Reshaping a nanobody against a MerR family regulator

The target is a MerR family transcriptional regulator from Bacteroidota, or possibly one domain of it, and the binder is a nanobody of 119 residues.

Target sequence: MRDRVLVSVNEIMIHHQLDDTFINQVENYQLVSFVIKNSQKFIIADEMPRMEKIIRLHYDLDINMEGIEVIKNMLDRMEALQDEVRKLQNRLNIYE

Starting nanobody: QVKLQESGGGLVQPGESLTLSCAVSVRGFSIYSMGWYRQAPGKQREMVASIYESGLTLYLDSVKGRFTVSRDNTKNTVKLQMNSLKPEDTAIYYCNALVEDDDEYDDYWGQGTQVTVSS

Predicted structure:
Amino acid sequence: MRDRVLVSVNEIMIHHQLDDTFINQVENYQLVSFVIKNSQKFIIADEMPRMEKIIRLHYDLDINMEGIEVIKNMLDRMEALQDEVRKLQNRLNIYE
Amino acid sequence: QVKLQESGGGLVQPGESLTLSCAVSVRGFSIYSMGWYRQAPGKQREMVASIYESGLTLYLDSVKGRFTVSRDNTKNTVKLQMNSLKPEDTAIYYCNALVEDDDEYDDYWGQGTQVTVSS
């Protein structure tokens, strides 16, 4: 139903007052996926919540990129556990 | 529970304006983004305009400069000001909200409102 929507990295940088160093670090640590189109960088809109969370962690909470990578990994593990719980609950409903 | 209520659609002549409005009822959850999608007969649903909690906006290229999206975070209301309407803007317009619950994000949709621009 929903098409792939792209958000310009340049517009994100202007809106949030980010510099190239921060963007390069986000890319270098693979915290979000970037798409190149017409020689410009974009982010898939589905990644915007993660991107804006990273911005807040770094600029509002003064967490360095290494700390943000740890936080990302912990959140990814939590999501995987939540998915496993849902799968186990579904299997219990089958036997009930 | 999340509920979306749309208003403002109708029949207009080319060059006229319409304002769409959508109220999002949500309790205990944050709304990350609000926006508008549209679907014309025989076409896929496409994003028209979105506005994030941060105020960042996105627009479909063909509506840039003619449409303006805005949100009121205290009332959880999103509006789409549609100026200089063209027959190709004819579609069902759907309100959309991306709601955050414990780092999980889900899309919610209104029932749609018809916008018809006569040719």

Residues are numbered sequentially along each chain, not by an antibody scheme. All structures here are models, and every outcome is a prediction from a computed interface score, not a measurement.

The starting design rests mainly against the target's helices. In CDR1, Tyr32 meets target Met48, Pro49 and Glu52. In CDR2, Tyr52 lies against target Met48, Ser54 and Leu56 reach His15, and Leu58 covers Val5 and Val7. Framework Met47 also touches target Val5. In CDR3, Asp103 and Glu104 form salt bridges with target Lys53 and Arg86, while Tyr105 rests on Pro49. This design is the initial running best, and all replacements are made in the nanobody.

Mutant 1 changes serine 54 to isoleucine, glycine 55 to serine and aspartate 107 to glutamate. Ser54 hydrogen-bonds to target His15 and Glu52, Gly55 grazes His15, and Asp107 has no stable partner. Predicted binding is much weaker, so the starting design stays. The model finds no reliable placement, which leaves the cause uncertain, though isoleucine cannot make serine's side-chain hydrogen bonds.

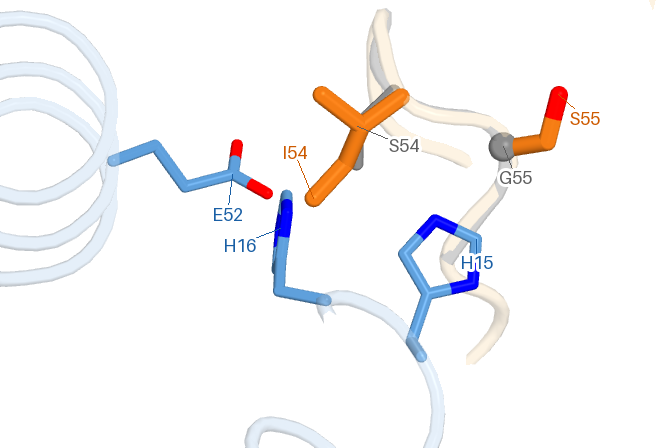
Serine 54 to isoleucine and glycine 55 to serine, overlaid on the earlier pose near target His15, His16 and Glu52, with old side chains gray, new ones orange and target residues blue. Dashes in these pictures mark polar contacts in a single prediction; a bond that most other predictions lack is treated as absent in the text.

Mutant 2 changes serine 33 to proline, aspartate 102 to phenylalanine and aspartate 103 to valine. Ser33 makes no lasting contact, Asp102 brushes target Gln82, and Asp103 pairs with Lys53. The mutant ranks better and becomes the running best. Phe102 and Val103 both settle against target Met78, with Val103 also reaching Glu79, while Pro33 just grazes Pro49. Nanobody Tyr32 loses its hold on target Met48 and Pro49, but Ile31 gains Arg56. Covering a methionine with nonpolar groups plausibly outweighs the lost salt bridge, although no replacement is tested alone.

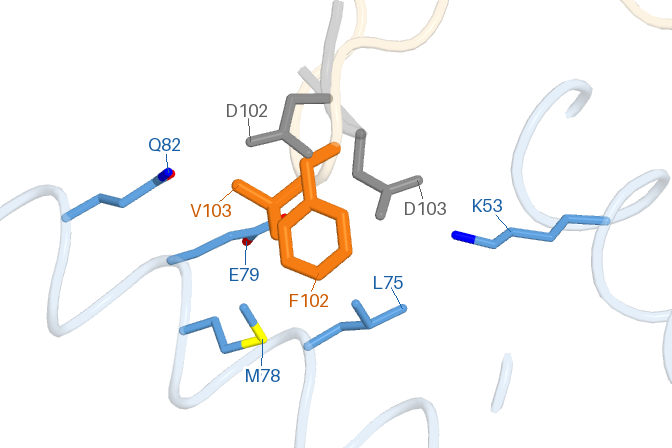
Aspartate 103 to valine and aspartate 102 to phenylalanine, with target Lys53, Met78, Glu79 and Gln82.

Mutant 3 changes only glutamate 104 to arginine. The glutamate pairs with target Arg86 but lies near the like-charged Asp83. The calculation favors the replacement, and it is carried forward. Arg104 forms salt bridges with target Glu79 and Asp83, lies along Gln82 and hydrogen-bonds to it through the backbone. Nanobody Asp101 takes over the pairing with target Arg86, and Val103 gains Leu75. The charge reversal appears to turn repulsion into attraction without leaving Arg86 unpartnered.

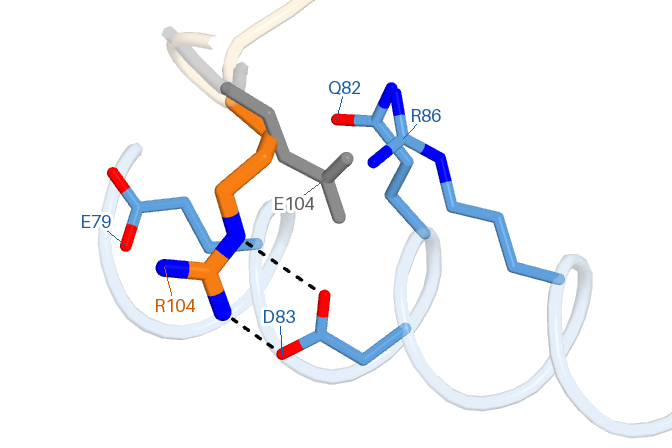
Glutamate 104 to arginine, with target Glu79, Gln82, Asp83 and Arg86.

Mutant 4 changes tyrosine 52 to phenylalanine, valine 103 to isoleucine and tyrosine 105 to leucine. The tyrosines touch target Met48 and Pro49 respectively, and Val103 meets Leu75, Met78, Glu79 and Gln82. It ranks far worse than the running best, mutant 3. The new side chains keep those neighbors, but nanobody Asp101, Ile103 and Arg104 lack the backbone hydrogen bonds to target Gln82, and the Asp101 salt bridge disappears. Even conservative replacements may shift a loop out of register.

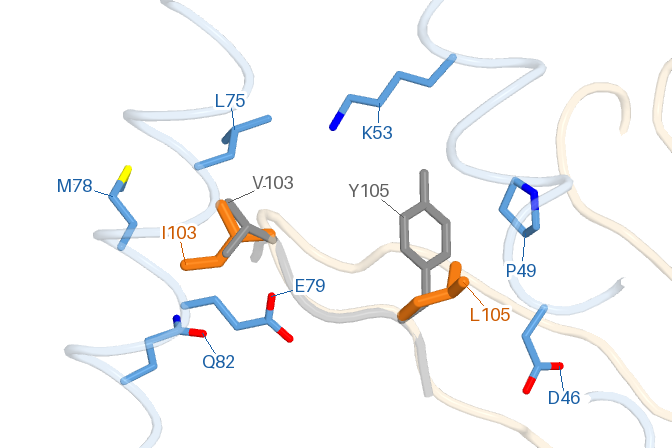
Valine 103 to isoleucine and tyrosine 105 to leucine, with target Pro49, Leu75, Met78, Glu79 and Gln82.

Mutant 5 changes leucine 56 to tyrosine and valine 103 to asparagine. Leu56 sits among target Val7, Glu11, Ile12 and His15, while Val103 lies against the helix bearing Met78. The pair is inferior by the score and is dropped. Tyr56 adds target Met48 and a hydrogen bond to Glu11 but loses Ile12, and Asn103 retains only Leu75. A polar amide probably suits that surface poorly, though the tyrosine's share of the loss is unknown.

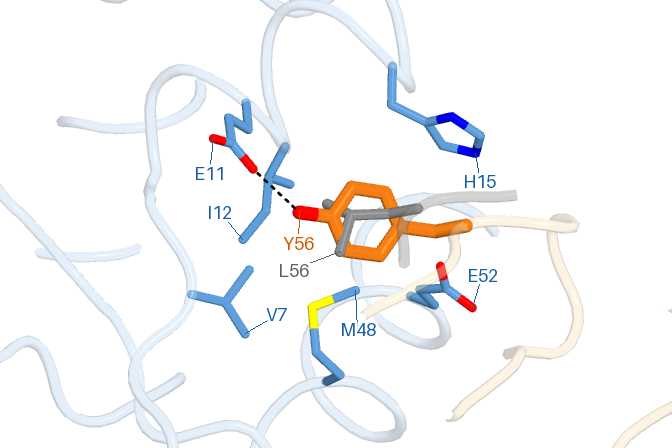
Leucine 56 to tyrosine, with target Val7, Glu11, Ile12, His15 and Met48.

Mutant 6 changes isoleucine 31 to arginine and arginine 104 to glutamine. Ile31 leans on target Arg56, and Arg104 bridges Glu79 and Asp83. The calculation strongly disfavors this mutant. Arg31 finds no lasting partner, perhaps because target Arg56 repels it. Gln104 hydrogen-bonds to target Asp83, Arg86 and the backbone of Glu79, but these neutral interactions may be poor substitutes for salt bridges.

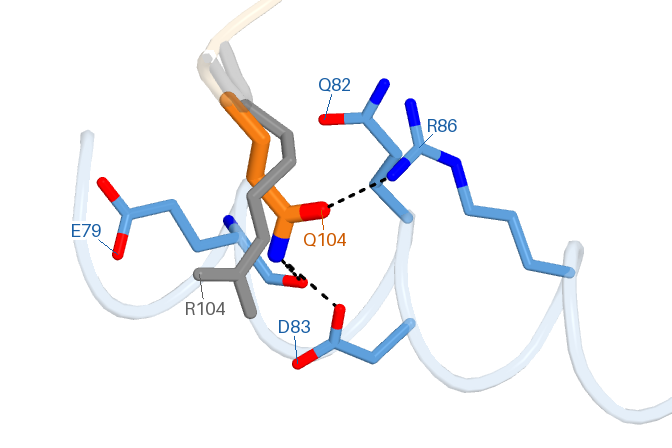
Arginine 104 to glutamine, with target Glu79, Gln82, Asp83 and Arg86.

Mutant 7 changes aspartate 101 to methionine, arginine 104 to methionine and tyrosine 105 to valine. The old residues engage target Arg86, the Glu79 and Asp83 pair, and Pro49 respectively, and the first two also bond to Gln82. The result ranks far worse. Both methionines keep backbone hydrogen bonds to target Gln82, but the salt bridges are gone and Val105 falls away from Pro49. Keeping the backbone bonds is seemingly not enough.

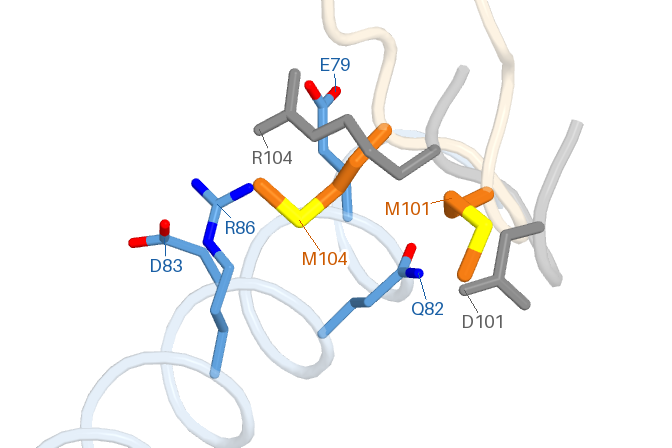
Arginine 104 to methionine and aspartate 101 to methionine, with target Glu79, Gln82, Asp83 and Arg86.

Mutant 8 changes leucine 58 to tyrosine, at a position that touches Val7 on a target strand. Predicted binding is weaker, and mutant 3 remains the running best. Tyr58 contacts target Val5 instead, while nanobody Leu56 loses Val7 and Ser54 no longer lies against His15. The larger ring probably nudges CDR2 off its seat.

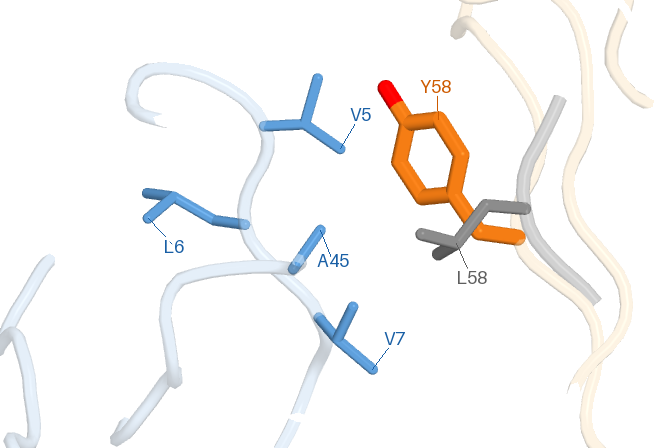
Leucine 58 to tyrosine, with target Val5, Leu6, Val7 and Ala45.

Mutant 9 changes serine 54 to proline, leucine 56 to lysine and aspartate 101 to asparagine. Ser54 now meets target His15, His16 and Glu52, Leu56 occupies the patch around Ile12, and Asp101 holds Gln82 and Arg86. By the score, the mutant is greatly inferior. No trustworthy pose emerges, so contacts cannot explain the result. In general, proline lacks a backbone hydrogen-bond donor, lysine is costly to bury, and asparagine cannot form a salt bridge.

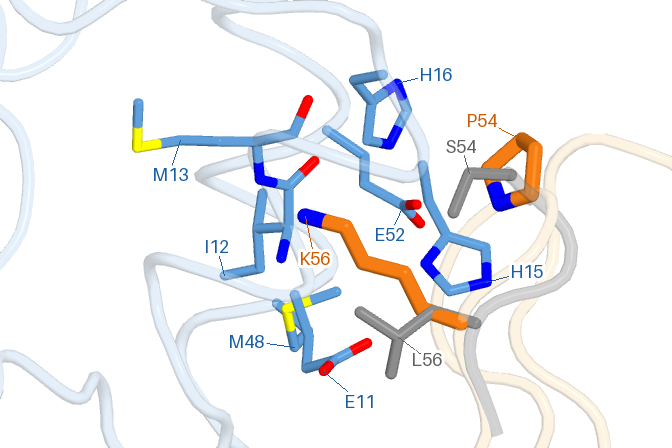
Leucine 56 to lysine and serine 54 to proline, overlaid on the earlier pose near target Glu11, Ile12, His15, His16 and Glu52.

Mutant 10 changes tyrosine 52 to methionine and serine 54 to tyrosine. Tyr52 touches target Met48, and Ser54 sits by His15, His16 and Glu52. Modeled binding is much weaker. Met52 keeps target Met48, and Tyr54 extends to hydrogen-bond with Arg56. However, nanobody Ile31, Glu53 and Leu56 each lose an interaction, suggesting that the bulky ring displaces its neighbors.

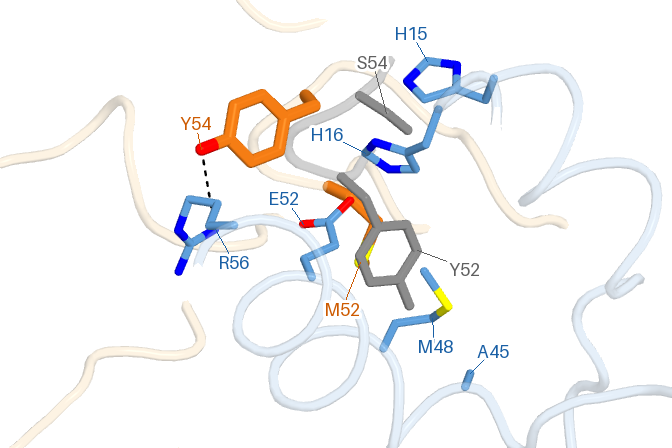
Serine 54 to tyrosine and tyrosine 52 to methionine, with target His15, His16, Met48, Glu52 and Arg56.

Mutant 11 changes tyrosine 52 to phenylalanine, serine 54 to glycine and leucine 56 to aspartate. Together the old residues span target Met48, Glu52, the two histidines and the patch around Ile12. This combination is heavily disfavored by the calculation. Phe52 keeps target Met48, and Gly54 makes backbone bonds to His15 and Glu52. Asp56 hydrogen-bonds to target His16 but abandons Val7, Glu11 and Ile12 and approaches Glu52. Lost nonpolar contact and charge repulsion are both likely costs.

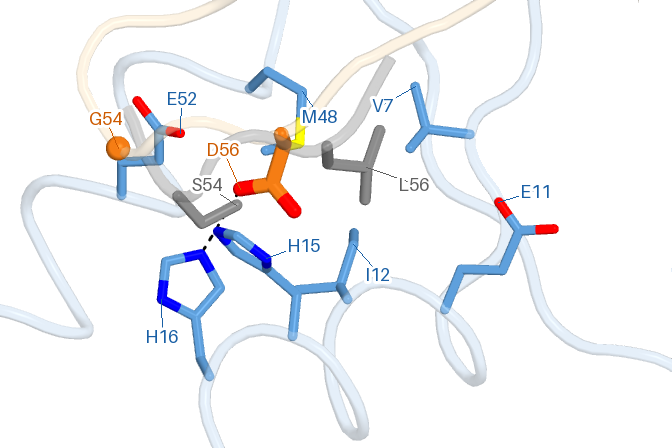
Leucine 56 to aspartate and serine 54 to glycine, with target Val7, Ile12, His15, His16 and Glu52.

Mutant 12 changes tyrosine 52 to tryptophan, where the existing ring rests on target Met48. It ranks worse and is set aside. Trp52 spreads over target Ala45, Met48 and Pro49, but nanobody Ser54 loses its backbone bond to Glu52 and Leu98 loses Pro49. The wider ring seems to gain contacts at its neighbors' expense.

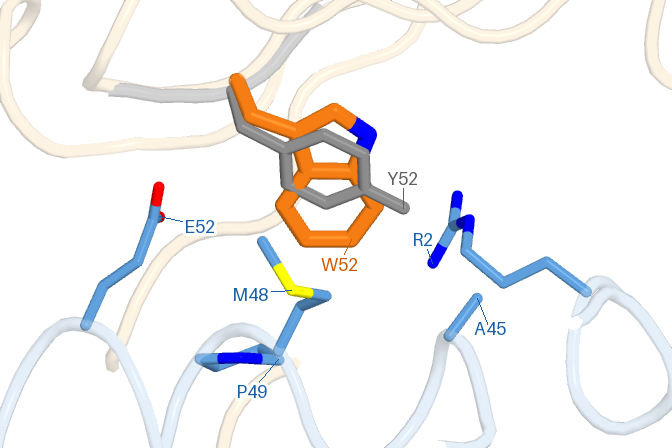
Tyrosine 52 to tryptophan, with target Ala45, Met48, Pro49 and Glu52.

Mutant 13 changes leucine 56 to serine and aspartate 107 to glutamate. Leu56 covers target Val7, Glu11, Ile12 and His15, and Asp107 now pairs with Arg2. Predicted binding is far weaker than for mutant 3. Ser56 reaches only target His15, and Glu107 merely skims Met1 and Arg2. Uncovering the nonpolar patch probably matters, and the lost salt bridge may add to it.

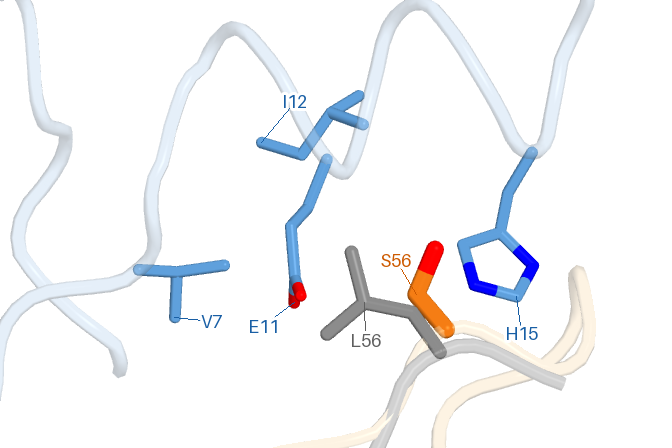
Leucine 56 to serine, with target Val7, Glu11, Ile12 and His15.

Mutant 14 changes phenylalanine 102 to tyrosine, valine 103 to asparagine and arginine 104 to isoleucine. These residues line the target helix from Leu75 to Asp83. The score places the mutant far below the running best. Tyr102 keeps target Met78, Asn103 trades Met78 for hydrogen bonds to Lys53 and Glu79, and Ile104 touches only Gln82. Nanobody Asp101 also loses target Gln82 and Arg86. The new hydrogen bonds apparently cannot make up for the dismantled charge network.

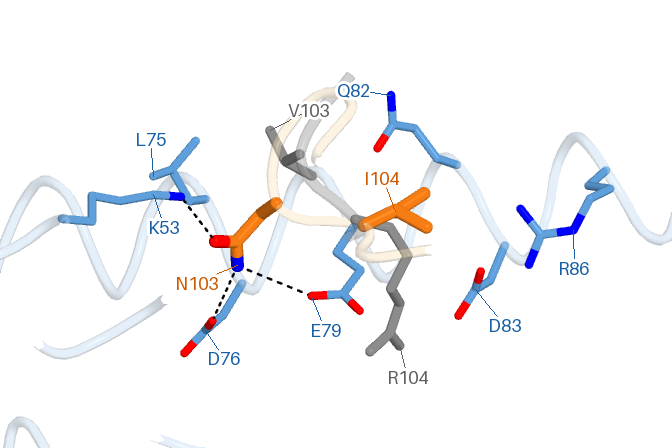
Valine 103 to asparagine and arginine 104 to isoleucine, with target Lys53, Leu75, Glu79, Gln82 and Asp83.

Mutant 15 changes tyrosine 105 to leucine and aspartate 107 to tyrosine. Tyr105 rests on target Pro49, and Asp107 pairs with Arg2. The calculation disfavors the pair, leaving mutant 3 in place. Leu105 keeps target Pro49 and Tyr107 hydrogen-bonds to Asp46, but the salt bridge is lost and nanobody Val103 leaves Leu75. The contacts do not show which replacement costs more.

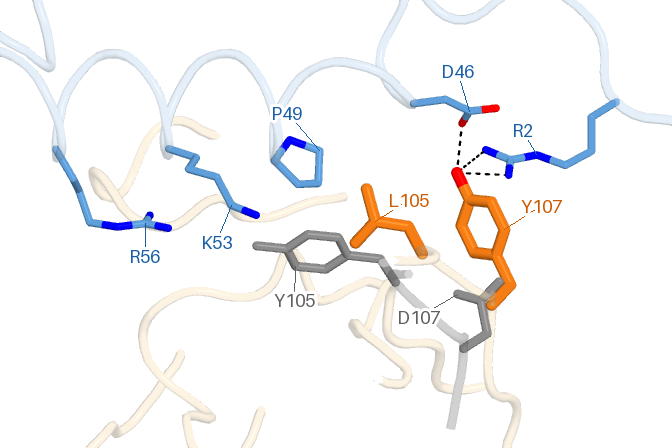
Tyrosine 105 to leucine and aspartate 107 to tyrosine, with target Arg2, Asp46 and Pro49.

Mutant 16 changes phenylalanine 29 to leucine and leucine 56 to phenylalanine. Phe29 has no regular contact with the target, while Leu56 meets Val7, Glu11, Ile12 and His15. The mutant is superior by the score and becomes the running best. Phe56 keeps all those partners and adds target Met48, and nanobody Ser54 gains hydrogen bonds to His15 and His16. Unlike Tyr56, the ring retains target Ile12 and brings no hydroxyl to accommodate. Fuller coverage is the likely benefit, although Leu29, still out of contact, could contribute indirectly.

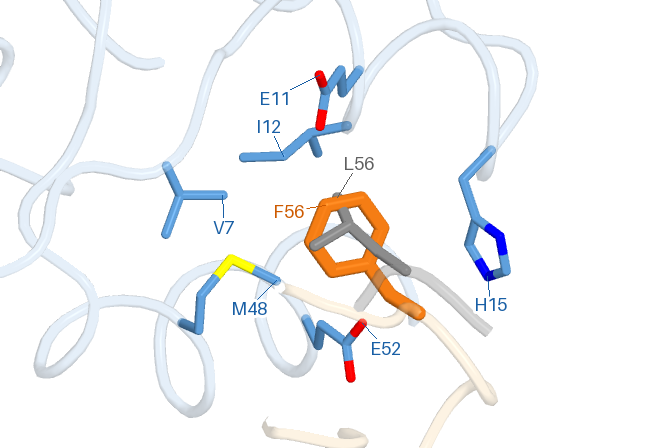
Leucine 56 to phenylalanine, with target Val7, Glu11, Ile12, His15 and Met48.

Mutant 16 is the overall best, ranking far better than the start with a confidently modeled interface. It carries Leu29, Pro33, Phe56, Phe102, Val103 and Arg104.

Final nanobody: QVKLQESGGGLVQPGESLTLSCAVSVRGLSIYPMGWYRQAPGKQREMVASIYESGFTLYLDSVKGRFTVSRDNTKNTVKLQMNSLKPEDTAIYYCNALVEDFVRYDDYWGQGTQVTVSS

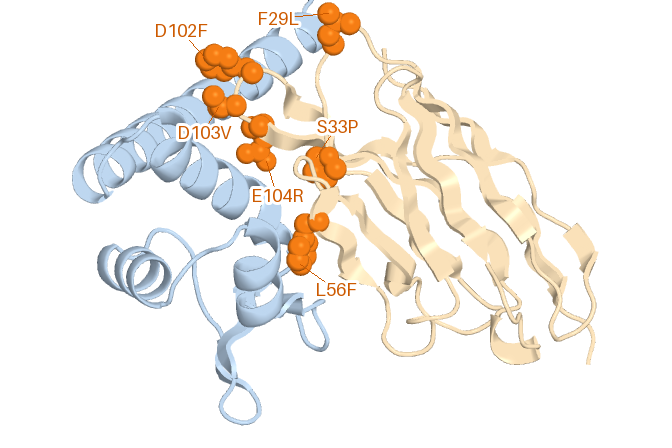
The final complex, with the target pale blue, the nanobody pale orange and side chains that differ from the start as orange spheres.

Against this target, the predictions favor a binder that grips with both CDR2 and CDR3. In CDR2, they favor a large nonpolar side chain at position 56, with phenylalanine covering target Val7, Ile12 and Met48, beside a small serine at 54 that hydrogen-bonds to His15, His16 and Glu52. Tyr52 and Leu58 suit target Met48 and Val7, and enlarging either on its own weakens predicted binding.

In CDR3, they favor nonpolar Phe102 and Val103 over target Met78, flanked by matched charges: Arg104 for Glu79 and Asp83, and Asp101 for Arg86. Backbone hydrogen bonds to target Gln82 hold this stretch in the final model, with support from nanobody Glu100 at Lys53, Tyr105 at Pro49 and Asp106 at Arg86.

The calculations argue against an acidic or neutral residue at binder position 104, small polar or charged residues at 56, asparagine at 103 and replacing Ser54. Most of these warnings come from combined replacements, so they are less certain than the single-replacement comparisons at positions 52, 58 and 104.